Biochemist: This site on tRNA-specific adenosine deaminase mixes acidic, basic, polar and greasy side chains across a helix, a strand and nearby loops. A binder has to suit them all while competing with water. The target sequence is: MDPFFQVAIEEAQKGLLEGGIPIGSALVVDGKLRSRGHNHRVQKGSAILHAEMHCLEEAGRLTPREYRNSVLYTTLSPCDMCSGTALLYKIPKIVIGENQTFQGPESYLRKRGVELVILDDAECIKLMDNFIAAHPQLWNEDIGVI

The starting design, a 68-residue minibinder, is: QPLKRLKEQLADLEEYLAELEKKLAAEEKKGGDKDRIARLQRIIENIEREIAIVKKRIKAREAEERAQ

Predicted starting complex, target first:
Amino acid sequence: MDPFFQVAIEEAQKGLLEGGIPIGSALVVDGKLRSRGHNHRVQKGSAILHAEMHCLEEAGRLTPREYRNSVLYTTLSPCDMCSGTALLYKIPKIVIGENQTFQGPESYLRKRGVELVILDDAECIKLMDNFIAAHPQLWNEDIGVI
Amino acid sequence: QPLKRLKEQLADLEEYLAELEKKLAAEEKKGGDKDRIARLQRIIENIEREIAIVKKRIKAREAEERAQ
């Protein structure tokens, strides 16, 4: 397993242990871990701190060159909000754990030049299946259904 | 996932694969950078894997709908 993707899984697991939604992310710049994060809807009462957003906030201010040489790892397909942030800063590649429990605007990201790698990771799928079964209302809030 | 959405996803992936194959052929024809060719080949392999996954999901969903 890619060690950077393992960081994203560890963040998802940490989020779950804190009582939150088990989605994690890691940002790699020039082949080195720059930051990590996980969904903070529960932990911080946040409507916008999805795993990717938390991870990118923790990275601080990158230069255009740093963004162009970055890879975003995330355990679940990014929603419209997180995809828009990746497009804004021109992050060229996103490695996605799974898109079975939720799928964001992947075709649009690809059309805009973003390379997507879908791992179809069984652990990521199981984490989300179990969470959605146990907390469907919280999940629906996080994806804008309610 | 609804069967219609899965079929749309498959169509999008197949269209993207065709675009990548055109880019690869063009790079090979002009004697392009070996690193760019290798990157396109890797992306194509990843898309082919994703197509296989979506096809399995379509088959599973079709079986579920027939069992209703």
């Amino acid at each position: 397993m890619d060690p950077f993707f393992q960081v994203a899984i560890e963040e998802a697991q940490k989020g779950l242990l804190e009582g939150g939604i088990p989605i994690g992310s890691a940002l790699v710049v020039d082949g080195k871990l720059r930051s990590r994060g996980h969904n903070h809807r529960v932990q911080k009462g946040s409507a916008i701190l999805h795993a990717e957003m938390h991870c990118l906030e923790e990275a601080g201010r990158l230069t255009p060159r740093e963004y162009r040489n970055s890879v975003l790892y995330t355990t679940l397909s990014p929603c419209d909000m997180c995809s828009g942030t990746a497009l804004l800063y021109k992050i060229p590649k996103i490695v996605i754990g799974e898109n079975q429990t939720f799928q964001g605007p992947e075709s649009y990201l690809r059309k805009r030049g973003v390379e997507l790698v879908i791992l179809d990771d069984a652990e990521c799928i199981k984490l989300m299946d179990n969470f959605i079964a146990a907390h469907p209302q919280l999940w629906n809030e996080d994806i804008g259904v309610i | 996932q609804p069967l219609k959405r899965l079929k749309e996803q498959l169509a999008d992936l197949e269209e993207y694969l065709a675009e990548l194959e055109k880019k690869l052929a063009a790079e090979e024809k002009k004697g392009g950078d070996k690193d760019r060719i290798a990157r396109l080949q890797r992306i194509i392999e990843n898309i082919e894997r994703e197509i296989a996954i979506v096809k399995k999901r379509i088959k599973a969903r079709e079986a579920e709908e027939r069992a209703q």

How is it placed?

Structural biologist: Every structure and binding effect here comes from a computer prediction, not a measurement. The binder's first helix passes the target's Gln103, Ser107 and Arg110, while its second runs from the target's Glu115 to Asp120. Each mutant is built on the running best and compared with it.

Biochemist: After the Q9R change, does binding go down?

Structural biologist: Yes, it is predicted to fall. Gln9, in the binder's first helix, rests against the target's Gln103. Arginine keeps that contact and adds a hydrogen bond, but the binder's Asp12 comes away from the target's Ser107. The longer side chain may gain its bond at the expense of the fit nearby.

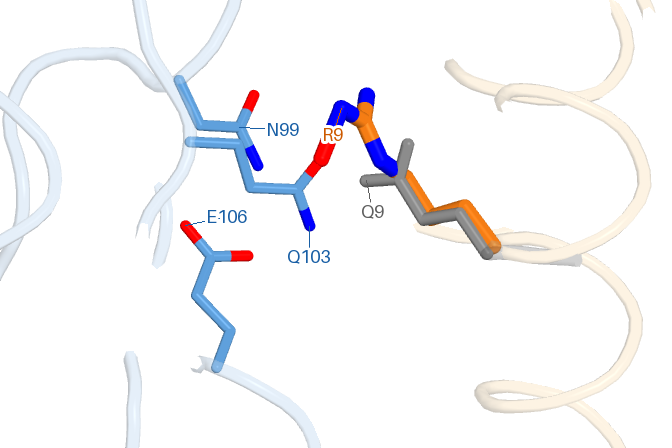
Q9R near the target's Asn99, Gln103 and Glu106, with the old side chain in gray, the new one in orange and target residues in blue. In every panel, a dashed line is a polar contact in that particular model; only those that persist from model to model count as bonds in the text.

Biochemist: Does R57N push affinity up or down?

Structural biologist: Down, in the prediction. Arg57, in the binder's second helix, hydrogen-bonds to the target's Asn99, lies against Gln100 and forms a salt bridge with Asp120. Asparagine, short and neutral, only grazes Gln100. A new hydrogen bond from the binder's Asp12 to the target's Ser107 apparently cannot compensate.

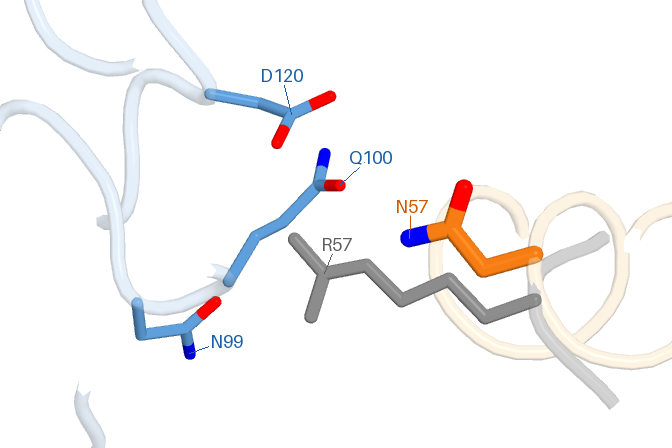
R57N beside the target's Asn99, Gln100 and Asp120.

Biochemist: What is the net effect of R57Q?

Structural biologist: A large predicted loss, with no reliable placement of the binder. Glutamine reaches further than asparagine but still has no charge to offer the target's Asp120, which may explain why both fall short. Why it fares worse than asparagine is unclear.

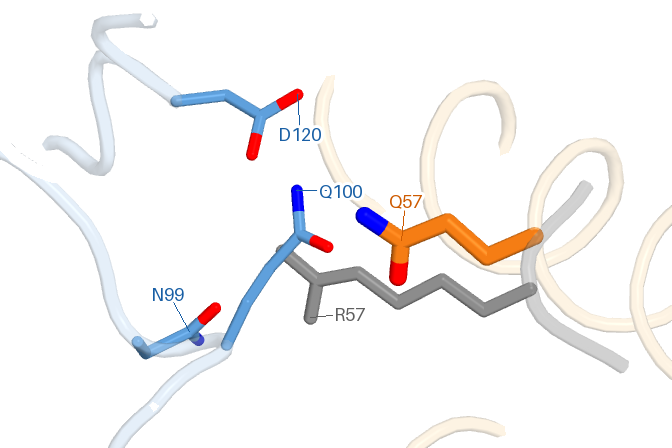
R57Q with the target's Asn99, Gln100 and Asp120.

Biochemist: Is I43R together with I47F likely to hurt the interaction?

Structural biologist: Yes, the predicted harm is severe, and the docking becomes uncertain. In the binder's second helix, Ile43 sits against the target's Glu115 and Ile47 brushes Arg110. Both replacements are bulkier and might crowd the interface, despite arginine's attraction to glutamate. Neither can be blamed individually.

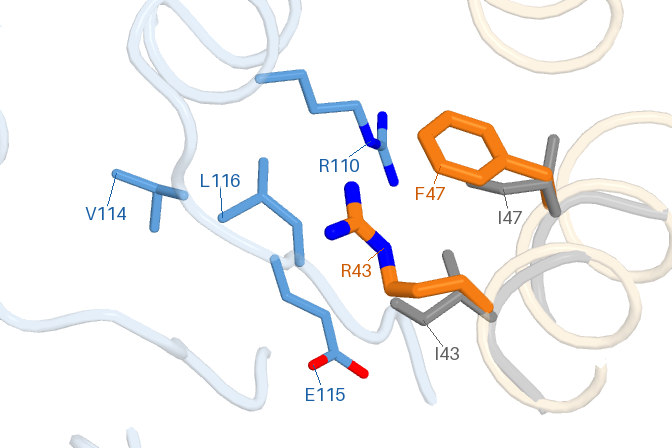
I43R and I47F laid onto the earlier design's pose, near the target's Arg110, Val114, Glu115 and Leu116.

Biochemist: What does D12P do to binding?

Structural biologist: Nothing notable; predicted binding holds steady. The binder's Asp12 leans on the target's Ser107, whereas proline scarcely reaches it, and the binder's Arg57 loses its hydrogen bond to the target's Asn99. Proline usually strains a helix, so the contacts leave this tolerance unexplained. The starting design remains the running best.

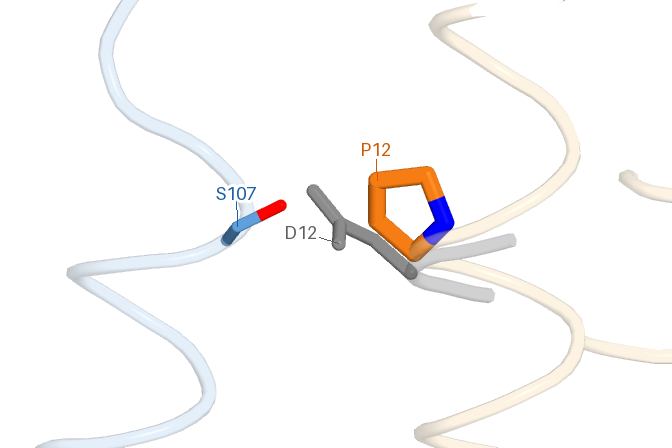
D12P next to the target's Ser107.

Biochemist: Do D12E and K56R together improve complementarity?

Structural biologist: Yes, predicted binding improves, and this mutant becomes the running best. Glu12, a methylene longer than aspartate, hydrogen-bonds to the target's Ser107, and the binder's Gln1 settles against the target's Gln100. Position 56, in the second helix, has no lasting target contact with either side chain. Glutamate's reach is a plausible cause, but the changes are not tested separately.

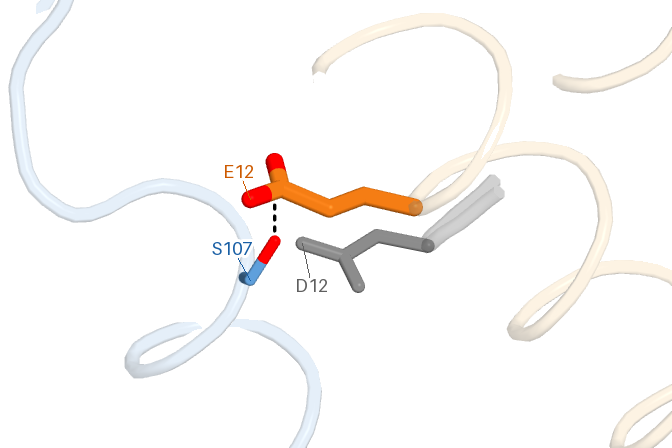
D12E next to the target's Ser107.

Biochemist: With E48K, is there a drop in binding?

Structural biologist: No, the prediction stays about level, and the change is not kept. Position 48 in the binder's second helix makes no persistent contact as either glutamate or lysine, which probably explains why reversing its charge matters little. The binder's Gln1 leaves the target's Gln100 without evident cost.

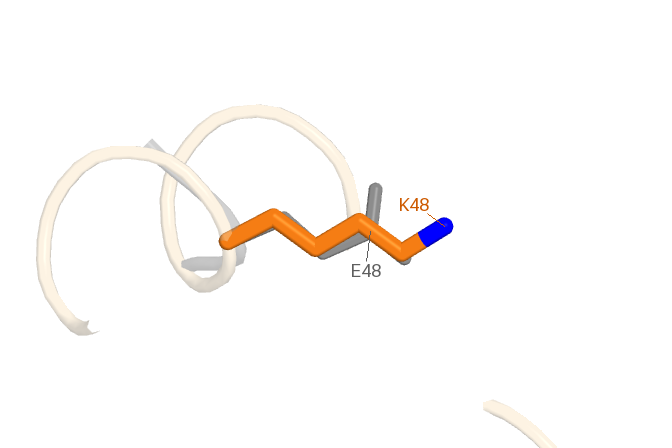
E48K, with no target residue close enough to be drawn.

Biochemist: Which way does L13M move affinity?

Structural biologist: Sharply down, as modelled. Leucine and methionine at this first-helix position both just skim the target's Arg110. The binder's Arg57 loses its hydrogen bond to the target's Asn99, but that also happens harmlessly with D12P, so the contacts do not account for the drop. Perhaps branched leucine holds the binder's helices together better than flexible methionine.

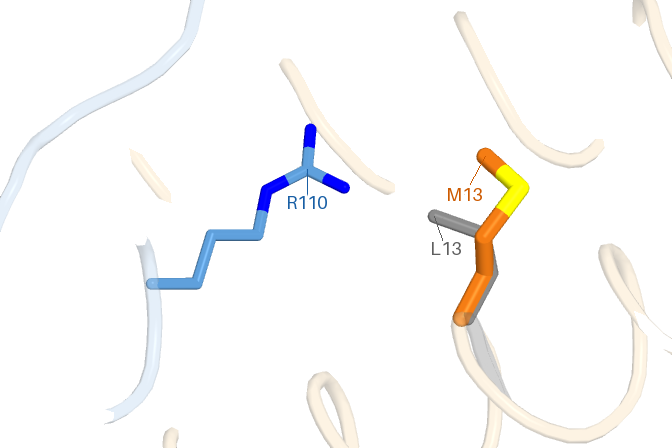
L13M near the target's Arg110.

Biochemist: What is the net effect when the running best takes E50V?

Structural biologist: A heavy predicted loss, leaving no trustworthy bound arrangement. Glu50, in the binder's second helix, forms a salt bridge with the target's Arg110 and lies against Ile118, though it is also near the negative Glu106. Valine removes that repulsion along with the salt bridge, and I infer that the bridge matters much more.

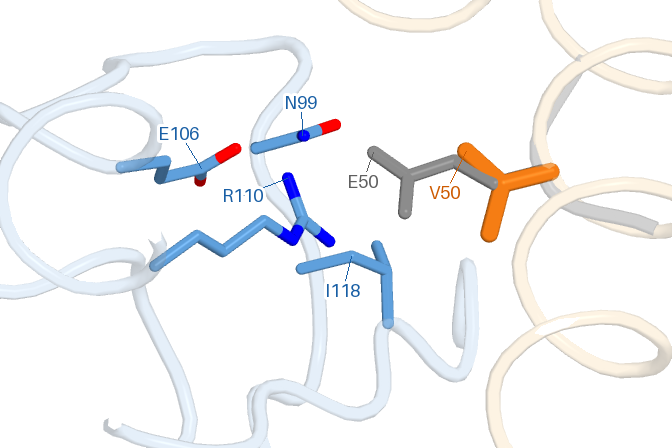
E50V laid onto the earlier design's pose, among the target's Asn99, Glu106, Arg110 and Ile118.

Biochemist: Would I47E harm the interaction?

Structural biologist: Yes, greatly, according to the prediction, which no longer places the binder with confidence. The binder's Ile47 only lightly touches the target's Arg110. Glutamate could in principle pair with that arginine, but the position may be too sheltered from water for a charge, or need a hydrophobic side chain to support the helices.

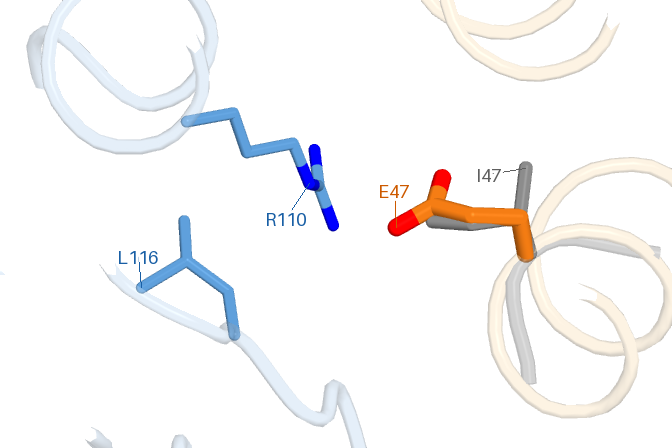
I47E laid onto the earlier design's pose, near the target's Arg110 and Leu116.

Biochemist: What happens to binding with I43L?

Structural biologist: It is predicted to strengthen, making this the running best. Leucine rests on the target's Glu115 just as isoleucine does, but its neighbours in the binder gain contacts. Arg42 now lies against Glu115, Asn46 hydrogen-bonds to it, and Arg39 hydrogen-bonds to the backbone of the target's Gly113. Moving the side-chain branch outward may let the helix sit better along the strand. Meanwhile, the binder's Gln1 and Gln9 draw back from the target's Gln100 and Gln103, respectively.

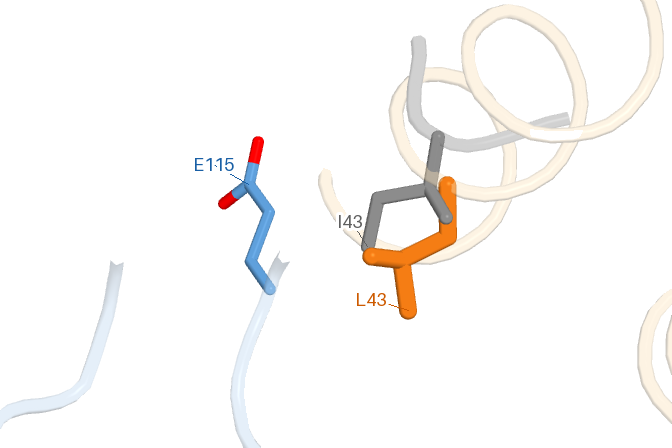
I43L against the target's Glu115.

Biochemist: On this background, does Q9R improve the fit?

Structural biologist: No, predicted binding worsens, this time by a large margin. The binder's Gln9 now only brushes the target's Asn99 and Gln103, whereas arginine hydrogen-bonds to both and presses against Gln103. The contacts do not explain the loss. On both backgrounds, extra hydrogen bonding from this arginine accompanies a poorer prediction.

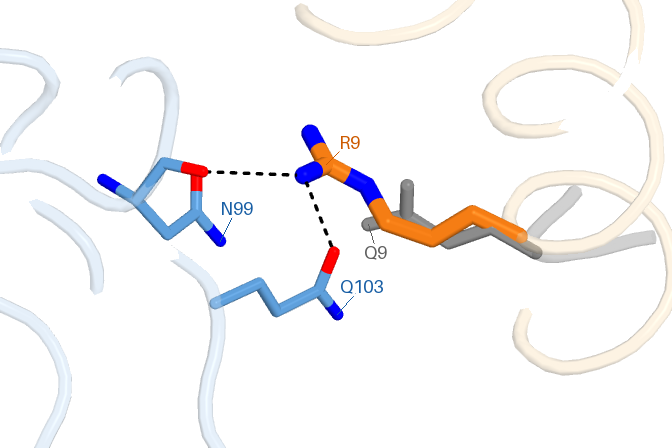
Q9R beside the target's Asn99 and Gln103.

Biochemist: After N46Y and E50V together, does binding decline?

Structural biologist: Yes, the computed decline is steep, and the binder's position is uncertain. The changes remove the binder's Asn46, which hydrogen-bonds to the target's Glu115, and Glu50, which pairs with the target's Arg110. E50V alone is very damaging on the earlier background, so all we learn about tyrosine is that it provides no rescue.

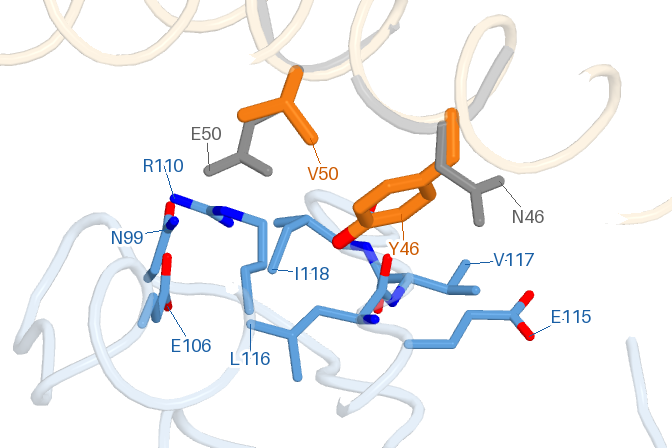
N46Y and E50V laid onto the earlier design's pose, with target residues including Arg110, Glu115 and Ile118.

Biochemist: Does E50D raise or lower affinity?

Structural biologist: Neither, it seems from the prediction, so Glu50 stays. Aspartate preserves the salt bridge to the target's Arg110 and the contact with Ile118, and avoids the close approach to Glu106. Set beside valine, this suggests that negative charge matters more than length here, and that easing the repulsion gains little.

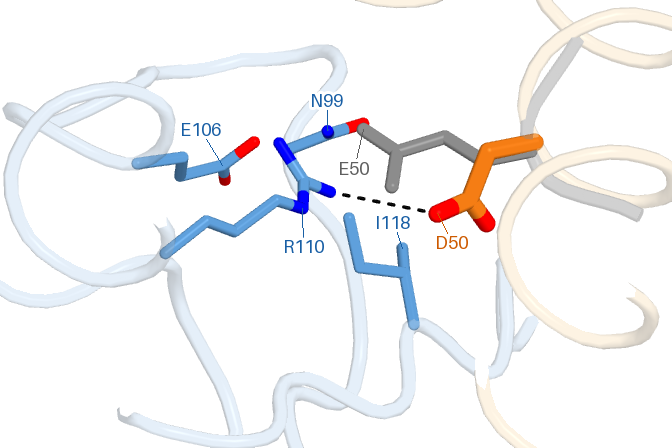
E50D among the target's Asn99, Glu106, Arg110 and Ile118.

Biochemist: What does R57V amount to overall?

Structural biologist: A major loss in predicted binding, with no dependable docking. Valine can neither hydrogen-bond to the target's Asn99 nor pair with Asp120. Together with asparagine and glutamine, it suggests that this loop region needs arginine's combination of reach and positive charge.

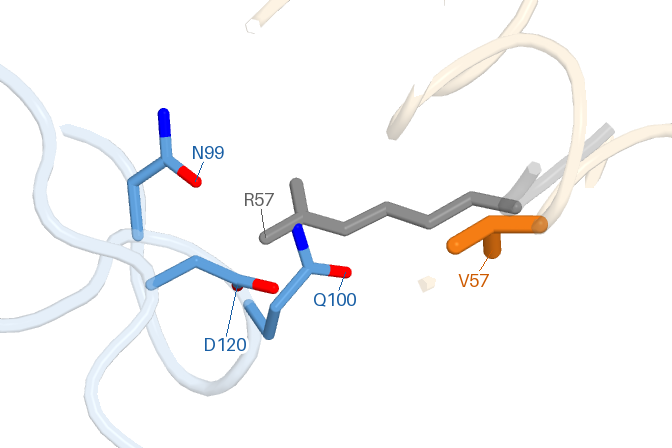
R57V near the target's Asn99, Gln100 and Asp120.

Biochemist: Is R36D likely to weaken the interaction?

Structural biologist: No, it is expected to stay much the same, and the change is not carried forward. Position 36, in the binder's second helix, has no regular target contact before or after. The binder's Arg39 does lose its salt bridge to the target's Glu115, perhaps tolerably because other side chains still engage that glutamate.

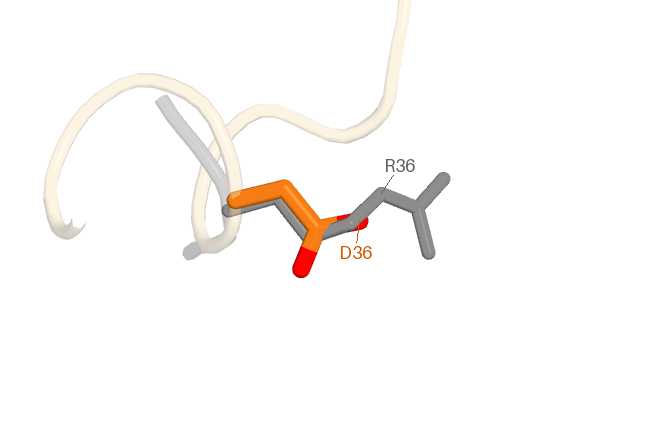
R36D, with no target residue near enough to be drawn.

Biochemist: What do R39E and R42N together do to binding?

Structural biologist: They weaken it drastically in the prediction, and no convincing complex emerges. Both binder arginines form salt bridges with the target's Glu115. Arg39 also bonds to the backbone of the target's Gly113, while Arg42 lies near its like-charged Lys93. Removing both positive charges and adding a negative one probably makes this stretch repel Glu115, though each change's share is unknown.

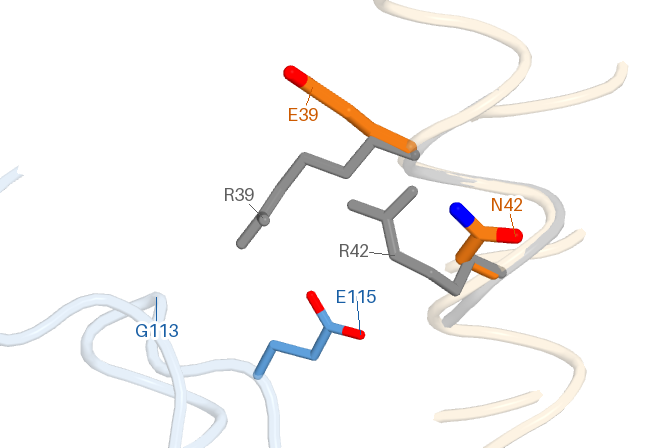
R39E and R42N laid onto the earlier design's pose, near the target's Gly113 and Glu115.

Biochemist: Does Q9T make the interface more complementary?

Structural biologist: No, modelled binding is essentially unchanged, so Gln9 stays. The binder's glutamine grazes the target's Asn99 and Gln103, and the smaller threonine grazes only Gln103. This position seems to contribute little here, tolerating a small neutral side chain better than a long charged one.

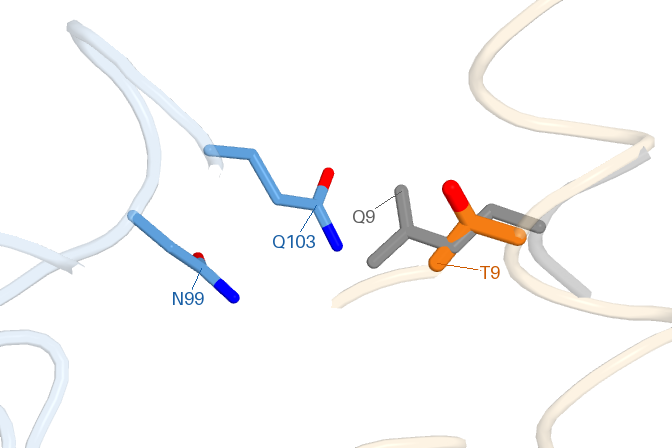
Q9T beside the target's Asn99 and Gln103.

Biochemist: With R49N, does binding go down?

Structural biologist: No, it is predicted to rise instead, and the change is kept. Neither arginine nor asparagine at this second-helix position holds a contact with the target, although the binder's Gln1 returns to the target's Gln100. The effect is presumably indirect, and the contacts do not establish its cause.

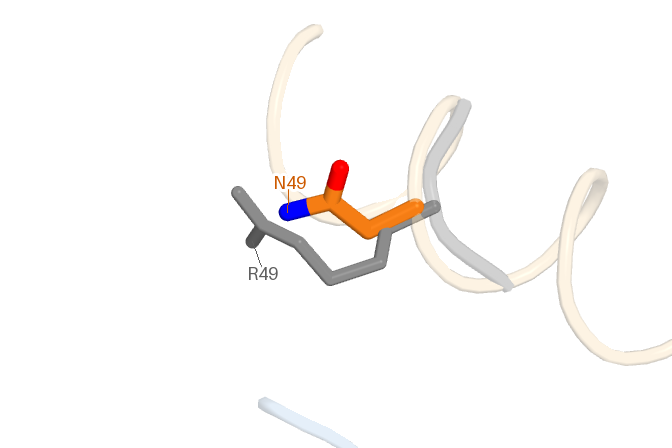
R49N, with no target residue close enough to be drawn.

Biochemist: Which design is best overall?

Structural biologist: That last mutant, carrying D12E, I43L, R49N and K56R. Its predicted binding is far better than the starting design's, and its interface is modelled with confidence. Its sequence is: QPLKRLKEQLAELEEYLAELEKKLAAEEKKGGDKDRIARLQRLIENIENEIAIVKRRIKAREAEERAQ

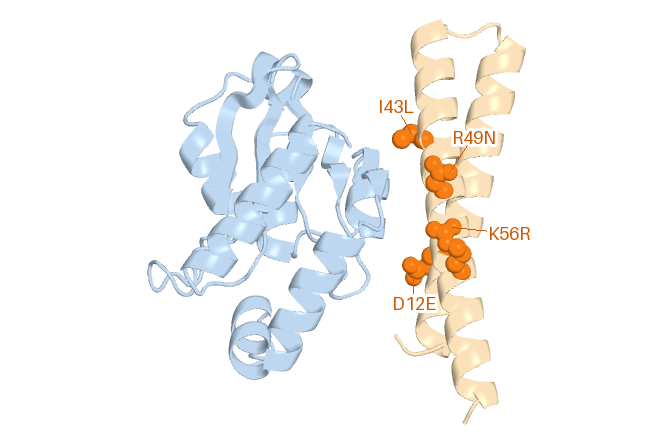
The whole final complex, with the target in pale blue, the binder in pale orange and side chains that differ from the start as orange spheres.

Biochemist: So what does this target want from a binder?

Structural biologist: The predictions favor matched charges along the second helix. They favor arginine at 57 for the target's Asp120, Asn99 and Gln100, and either acidic residue at 50 for its Arg110. Around the target's Glu115, they favor the binder's Arg39 and Arg42, tested only as a pair, with Asn46 supplying a hydrogen bond and leucine preferred to isoleucine at 43.

Hydrophobic side chains complete the modelled interface: the binder's Tyr16 and Ile47 lie against the target's Arg110, and Ile53 against its Ile118 and Asp120, although positions 16 and 53 are never varied. The binder's Glu12 reaches the target's Ser107, with its predicted benefit seen only alongside K56R. Asparagine is favored over arginine at 49, for unclear reasons.

The predictions argue against neutral replacements at 50 or 57, stripping the positive charge from 39 and 42 together, glutamate at 47, and enlarging 43 and 47 together. They also disfavor methionine in place of Leu13, and arginine at 9 despite its extra hydrogen bonds.